The helical site on this bacterial acyltransferase posed a problem of hydrophobic fit. Much of it consisted of aliphatic and aromatic side chains, which offer plenty of surface to bury but few directional bonds to orient a partner. An 85-residue minibinder was varied against it, with each candidate built on the best design so far, the incumbent. All structures and binding outcomes described here were computed predictions, not measurements.

Target sequence (possibly one domain of the protein): MTLLNVFQNFSGTFAIGIRYILLKTLLKSCGDNISVHKNVVLLGLDNLEIGDNVSIHPFCYIDGTGGLVIGKDVSIAHSSTILTTEHLYSDLNIPIKDQGIKNIPTVLKDDIWIACGVRILAGSHLSNGTIIAAGAVVKGYIKPNSIYGGIPAKFLKDR

Starting binder: SPLGFSPELNADPMKIARQTMEKGVNEVFNEPAYAGMSKDEKVAYLRENVNIFLSILQALGVFDDEDVAELRAFFEAKVEEALAQ

This is the structural model for those sequences.
């Protein structure tokens, strides 16, 4: 548990300021104008890169353990999840919980809107200008300037 | 001169703290959510938040006594500016 996690429940402008100061020292790369709201869980900070003008809204779970890049101008609405690891599971002689973890980097490029309740699974690649509709489960490649939704997320339309 | 290569310029906690204080003062004096507070209530509210803010960052070793004194003076100057309108 990082010092950042100790203060994750504080709200308000000064709480955002404390989190931002800590993020500047803890993240692998930290841009300008970052707003991390209360009740956000951030993991794997030393493998997490966040660009400029990023907002992460309450109750998000952001796991950078396996490598996470978030570009600039990204908004992540409340209760969304970004993963960068998966359990290994292929050995039928070992319980899944005991097979270990695989690191699988996830990439969010620039100008992205992640609506609320979205799950971005490990290894996903969200191209510039993408919108993910609320409640979607994303796995894989999301093409530029497009809107995806559903479970699993499918192309809905161009922007 | 290699003056343009220092990454520490983006990690300057004093700069971020001053920006946070300026934003907080502007928010409390200018946003509708605080319109029901008197000027005295606004100042007291801001001082309470700044005291907590500086205490936490000092306890974490981010700021020493000189840093805290400088930031408190900056904060009080911003409050005086806001009161003068």
């Amino acid at each position: 548990m990082t010092l950042l996690n100790v203060f994750q429940n504080f709200s308000g402008t000064f709480a955002i300021g404390i989190r931002y100061i800590l993020l500047k020292t803890l993240l692998k790369s930290c841009g300008d104008n970052i707003s991390v709201h209360k009740n956000v869980v951030l993991l794997g900070l030393d493998n997490l890169e966040i660009g400029d003008n990023v907002s992460i809204h309450p109750f998000c779970y952001i796991d950078g353990t396996g490598g996470l890049v978030i570009g600039k101008d990204v908004s992540i609405a409340h209760s969304s999840t970004i993963l960068t690891t998966e359990h290994l599971y292929s050995d039928l002689n070992i319980p899944i919980k005991d097979q270990g973890i695989k690191n699988i980097p996830t990439v969010l490029k620039d100008d992205i809107w992640i609506a609320c309740g979205v799950r971005i699974l490990a290894g996903s690649h969200l191209s510039n200008g993408t919108i993910i509709a609320a409640g979607a489960v994303v796995k894989g490649y999301i093409k530029p300037n497009s809107i995806y939704g559903g479970i699993p997320a499918k192309f809905l339309k161009d922007r | 001169s290699p003056l343009g290569f220092s990454p520490e310029l983006n990690a300057d906690p004093m700069k971020i703290a001053r920006q946070t204080m300026e934003k907080g003062v502007n928010e409390v004096f200018n946003e509708p959510a605080y319109a029901g507070m008197s000027k005295d209530e606004k100042v007291a509210y801001l001082r309470e938040n700044v005291n907590i803010f500086l205490s936490i960052l000092q306890a974490l070793g981010v700021f020493d006594d000189e840093d805290v004194a400088e930031l408190r003076a900056f904060f009080e100057a911003k409050v005086e500016e806001a009161l003068a309108q």

The starting binder engaged the site through two helices. On helix 1, I16 lay against target Y20, I21 and K24, while T20, K23 and E27 gathered around target T13. On helix 2, L46, N49, V50 and F53 met target F14, and I56, L57 and L60 covered neighbouring nonpolar residues.

## Candidate 1: N10W/V50F

With N10W/V50F, predicted binding suffered. Binder N10, on helix 1, had grazed target K24, and V50, on helix 2, had rested against target F14. The candidate could not be placed reliably on the target. Either larger ring may have crowded its surroundings, but their effects were inseparable.

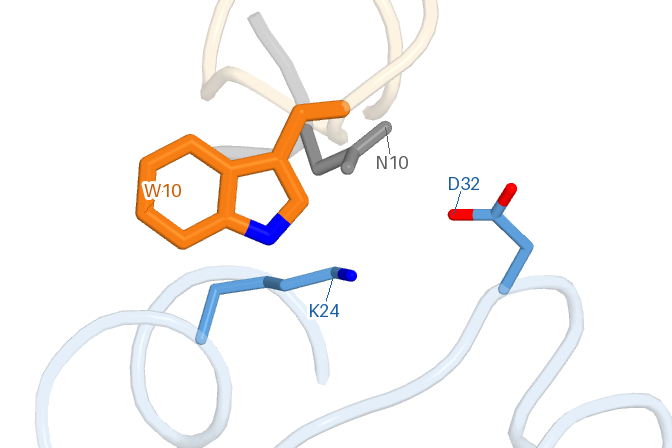
Binder swap N10W with target K24 and D32, showing the old side chain in gray, the new one in orange and target residues in blue. In every panel, a dashed line is a polar contact in that particular model; the text goes by what most predictions agree on, which may be fewer bonds.

## Candidate 2: A11V/V62N

With A11V/V62N, the binder was predicted to rank below the incumbent. Binder A11, on helix 1, and V62, in a loop, had only brushed target K24 and I21, respectively. No dependable binding geometry emerged. Valine's lower helix propensity or a polar amide near the nonpolar patch might have contributed.

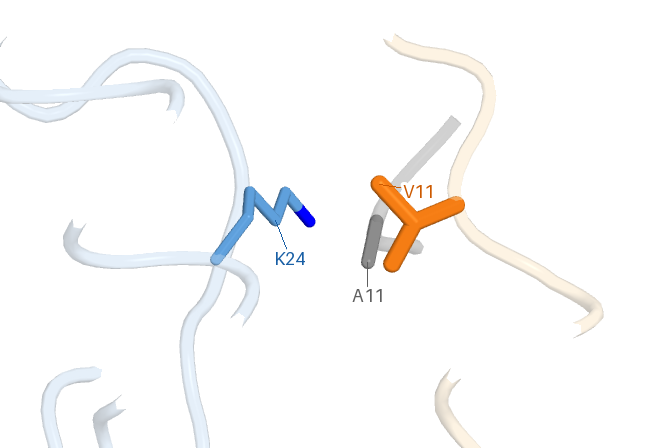
Binder swap A11V with target K24.

## Candidate 3: E27Y

With E27Y in place, the modelled binder underperformed the incumbent. Binder E27, on helix 1, had formed a hydrogen bond to target T13, and the variant had no convincing placement. A bulky, neutral phenol probably could not reproduce the carboxylate's interaction.

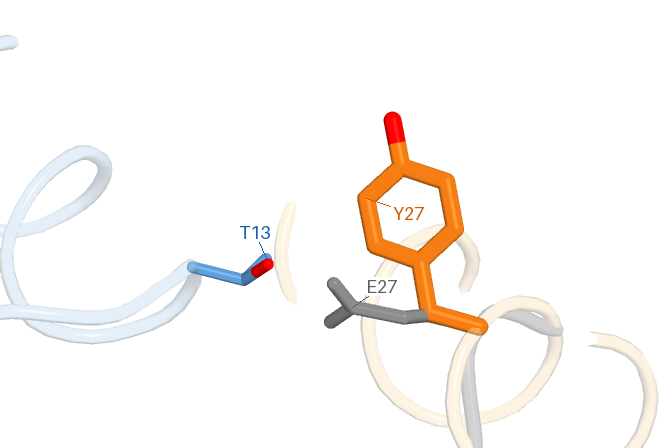
Binder swap E27Y, overlaid on the earlier design's pose, with target T13.

## Candidate 4: I16Y/T20W

Swapping in I16Y/T20W was expected to leave a weaker binder. On helix 1, binder I16 had contacted target Y20, I21 and K24, and binder T20 had met target T13 and F14. The new contacts were uncertain, though large aromatics at either position could have held the helix away from the target.

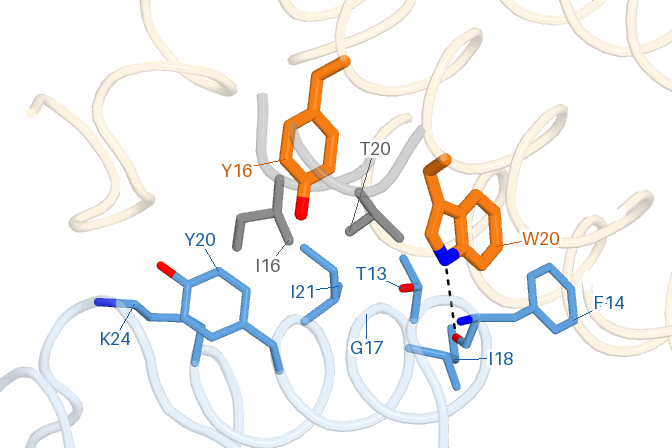
Binder swaps I16Y/T20W with target T13, F14, G17, I18, Y20, I21 and K24.

## Candidate 5: N49E

For N49E, predicted binding improved greatly. This helix 2 position lay against target F14 both before and after, so its contacts did not explain the gain. Glutamate is longer than asparagine and more favorable in a helix, and it may have steadied this part of the binder. The candidate became the incumbent.

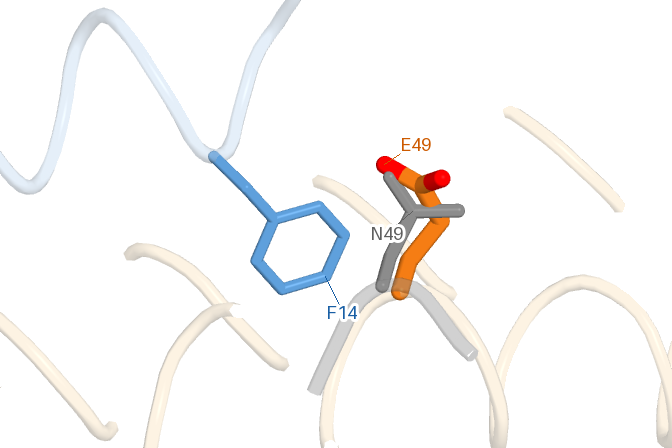
Binder swap N49E with target F14.

## Candidate 6: T20W/L60V

With T20W/L60V, the binder ranked far below the incumbent in predicted binding. Binder T20 had fitted against target T13, F14 and G17, while L60, on helix 2, had reached target L3 and F7. The complex was left poorly defined. Tryptophan may have overfilled the space beside G17, or the shorter valine may have fallen short of its partners.

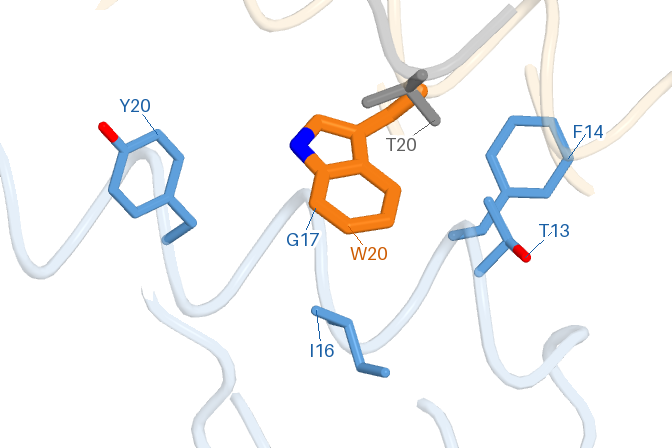
Binder swap T20W with target T13, F14, I16, G17 and Y20.

## Candidate 7: F5E/T20R

With F5E/T20R in place, the binder was computed to underperform the incumbent by a wide margin. Binder F5, in a loop, had covered target I21 and T25, and T20 had occupied the surface at target T13, F14 and G17. No reliable arrangement was found. Both swaps put charge at packing positions, where shedding water would plausibly be costly.

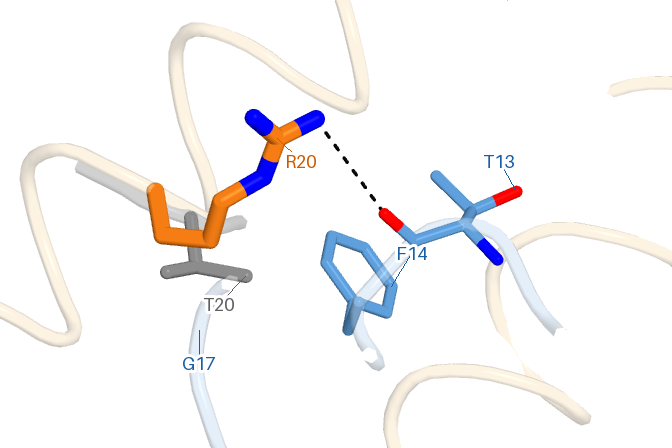
Binder swap T20R with target T13, F14 and G17.

## Candidate 8: D12E/M21I

Swapping in D12E/M21I, both on helix 1, gave a stronger predicted binder. Binder D12 had made no consistent target contact, whereas the longer E12 formed a salt bridge with target K24, although it also approached the like-charged target D32. Binder position 21 only skimmed target F14 with either side chain. The salt bridge was a plausible source of the gain, but neither swap was tested alone. Both were carried forward.

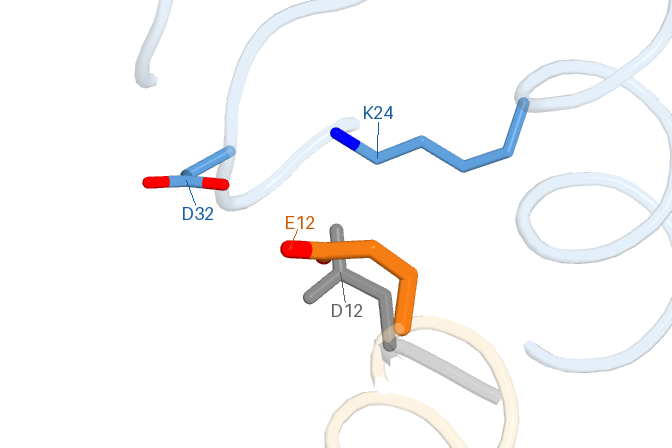
Binder swap D12E with target K24 and D32.

## Candidate 9: E27H/F53W

In the case of E27H/F53W, modelled binding suffered severely. Binder E27 had supplied the hydrogen bond to target T13, and F53, on helix 2, had nestled against target F14 and I18. The candidate's position on the target was uncertain. Histidine may have missed the hydrogen bond, or the indole may have been too broad for the space.

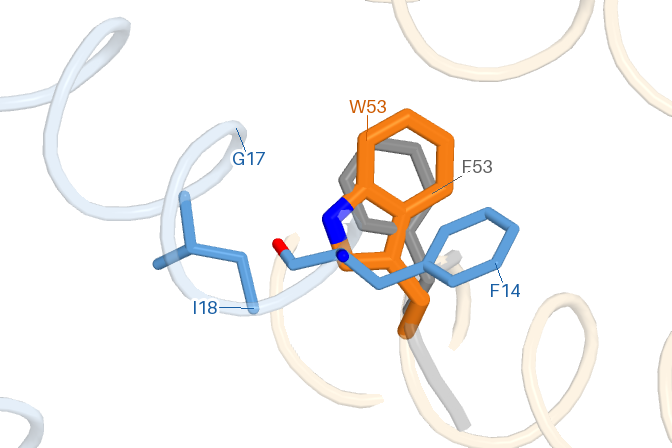
Binder swap F53W, overlaid on the earlier design's pose, with target F14, G17 and I18.

## Candidate 10: T20S/F53L

With T20S/F53L, the binder was expected to rank far below the incumbent. Binder T20 and F53 had both pressed on target F14, from different helices, and no trustworthy placement survived their replacement. Serine lacks threonine's methyl group and leucine lacks phenylalanine's flat ring, so either could have left this region underfilled.

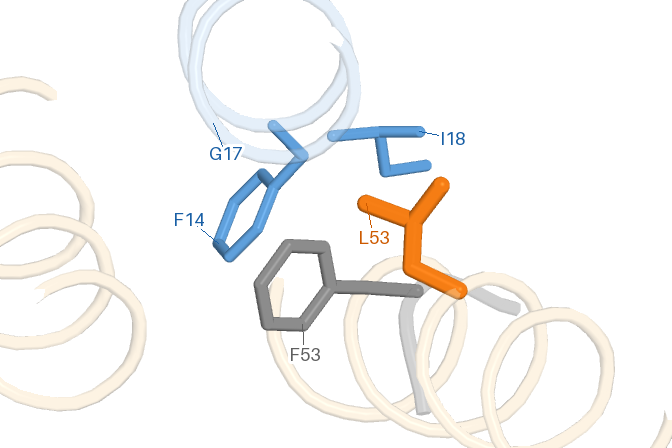
Binder swap F53L, overlaid on the earlier design's pose, with target F14, G17 and I18.

## Candidate 11: P13L/A35S

With P13L/A35S in place, the binder was predicted to outperform the incumbent. On helix 1, binder P13 had scarcely reached target I21, but L13 settled against target I21, K24 and T25. Binder loop position 35 had no persistent target contact before or after. The added nonpolar packing suggested a role for leucine, although no candidate isolated it. Both swaps entered the incumbent.

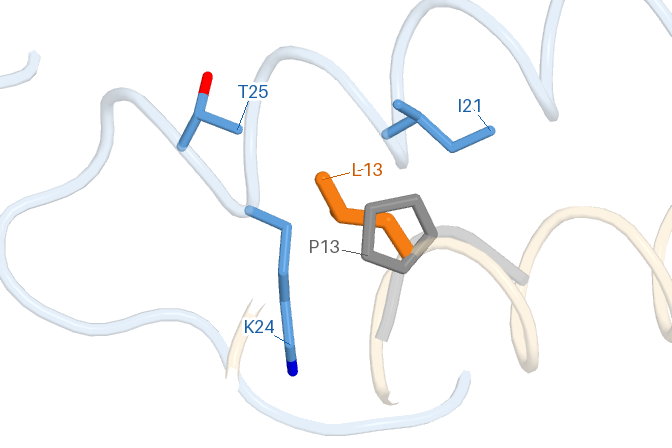
Binder swap P13L with target I21, K24 and T25.

## Candidate 12: T20K

Swapping in T20K left a much weaker predicted binder. Binder T20 had contacted target T13, F14 and G17, whereas K20 retained only G17. Binder L46, on helix 2, also lost its contact with target F14. A long, charged side chain apparently fitted poorly here and disturbed packing beyond its own helix.

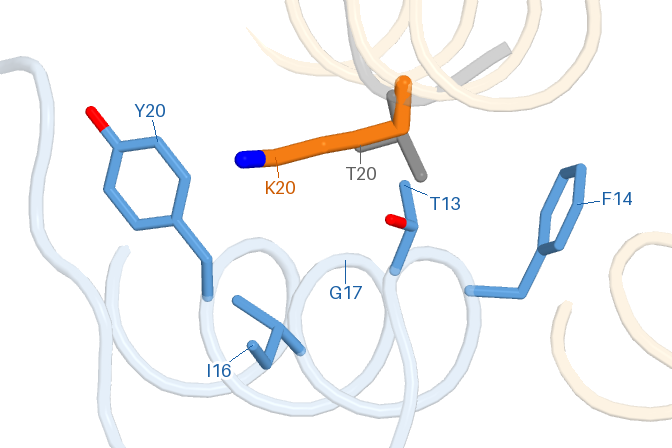
Binder swap T20K with target T13, F14, I16, G17 and Y20.

## Candidate 13: I16V

For I16V, computed binding fell sharply. Binder V16 still met target Y20 and I21 but lost isoleucine's contact with target K24. Valine keeps the β-branch and is only one carbon smaller, which suggested that the position depended on isoleucine's full reach.

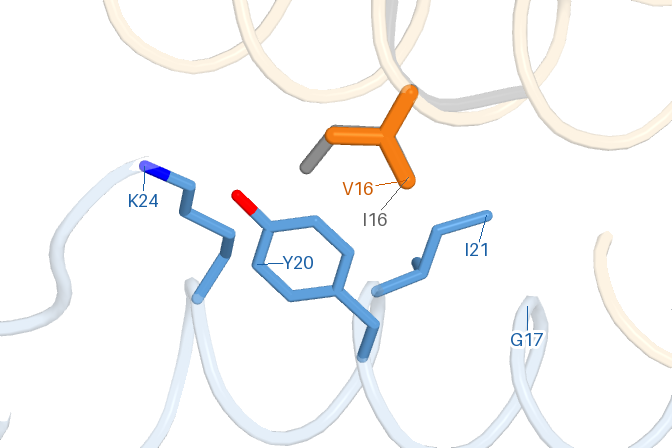
Binder swap I16V with target G17, Y20, I21 and K24.

## Candidate 14: I56T

With I56T, the binder was predicted to rank roughly alongside the incumbent. On helix 2, binder T56 preserved isoleucine's contacts with target F7 and I18. A smaller, more polar β-branched residue seemed sufficient here, but it offered no clear advantage and I56 was retained.

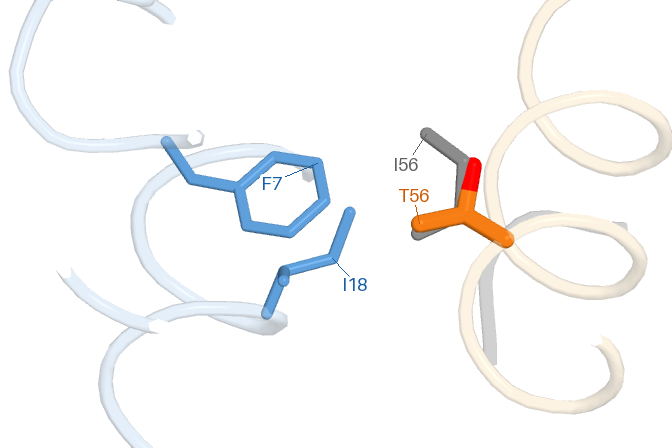
Binder swap I56T with target F7 and I18.

## Candidate 15: I16L

With I16L in place, the modelled binder greatly underperformed the incumbent. Binder L16 touched target Y20, I21 and K24 just as isoleucine had, so the contacts did not account for the loss. Because the two residues are isomers, branch position may have mattered, either for close packing or for the binder's own fold.

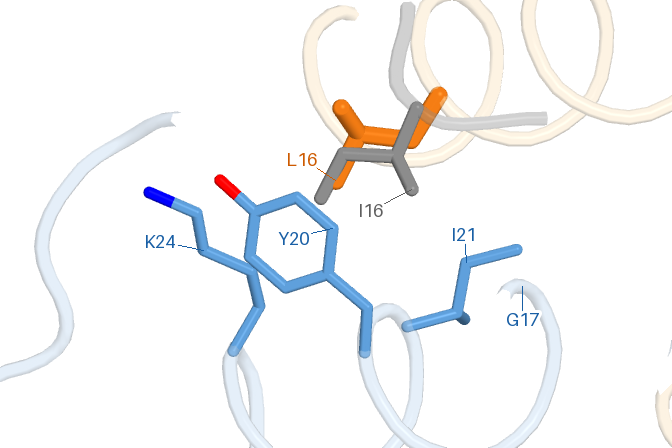
Binder swap I16L with target G17, Y20, I21 and K24.

## The resulting design

The best design overall was candidate 11, which carried D12E/P13L/M21I/A35S/N49E. Its predicted binding was far better than that of the starting binder, and its interface was modelled with confidence.

Final binder: SPLGFSPELNAELMKIARQTIEKGVNEVFNEPAYSGMSKDEKVAYLREEVNIFLSILQALGVFDDEDVAELRAFFEAKVEEALAQ

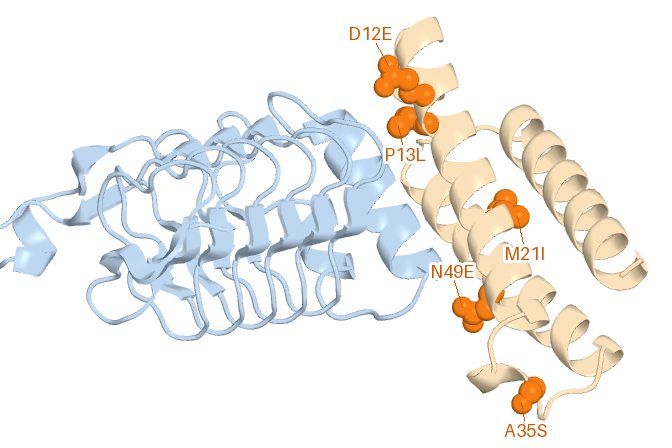
The whole final complex, with the target in pale blue, the binder in pale orange and side chains that differ from the start as orange spheres.

## What the predictions favored

The predictions favored two closely fitted helices over the target's nonpolar surface. On binder helix 1, they preferred isoleucine at position 16, against target Y20, I21 and K24, and a compact threonine at position 20, against target T13, F14 and G17. Binder E27 provided a hydrogen bond to target T13. Binder E12 and L13, each introduced in a favorable pair, extended the interface around target K24, although E12 appeared in the final model as a packing contact rather than a salt bridge.

On binder helix 2, glutamate was strongly preferred to asparagine at position 49, where it joined L46, V50 and F53 around target F14. Binder I56, L57 and L60 continued the nonpolar face across target L3, F7, I18, I21 and L22, with threonine tolerated at position 56. Binder loop residues F5 and F63 rested on target T25 and I21, respectively.

The clearest swaps to avoid in the binder were I16V, I16L, T20K and E27Y, each unfavorable alone. Every candidate that replaced T20 or F53, or introduced a larger aromatic, also fared worse, though mostly in pairs that left the cause open. Overall, the predictions favored preserving the size and shape of the central packing residues while adding contacts at their margin.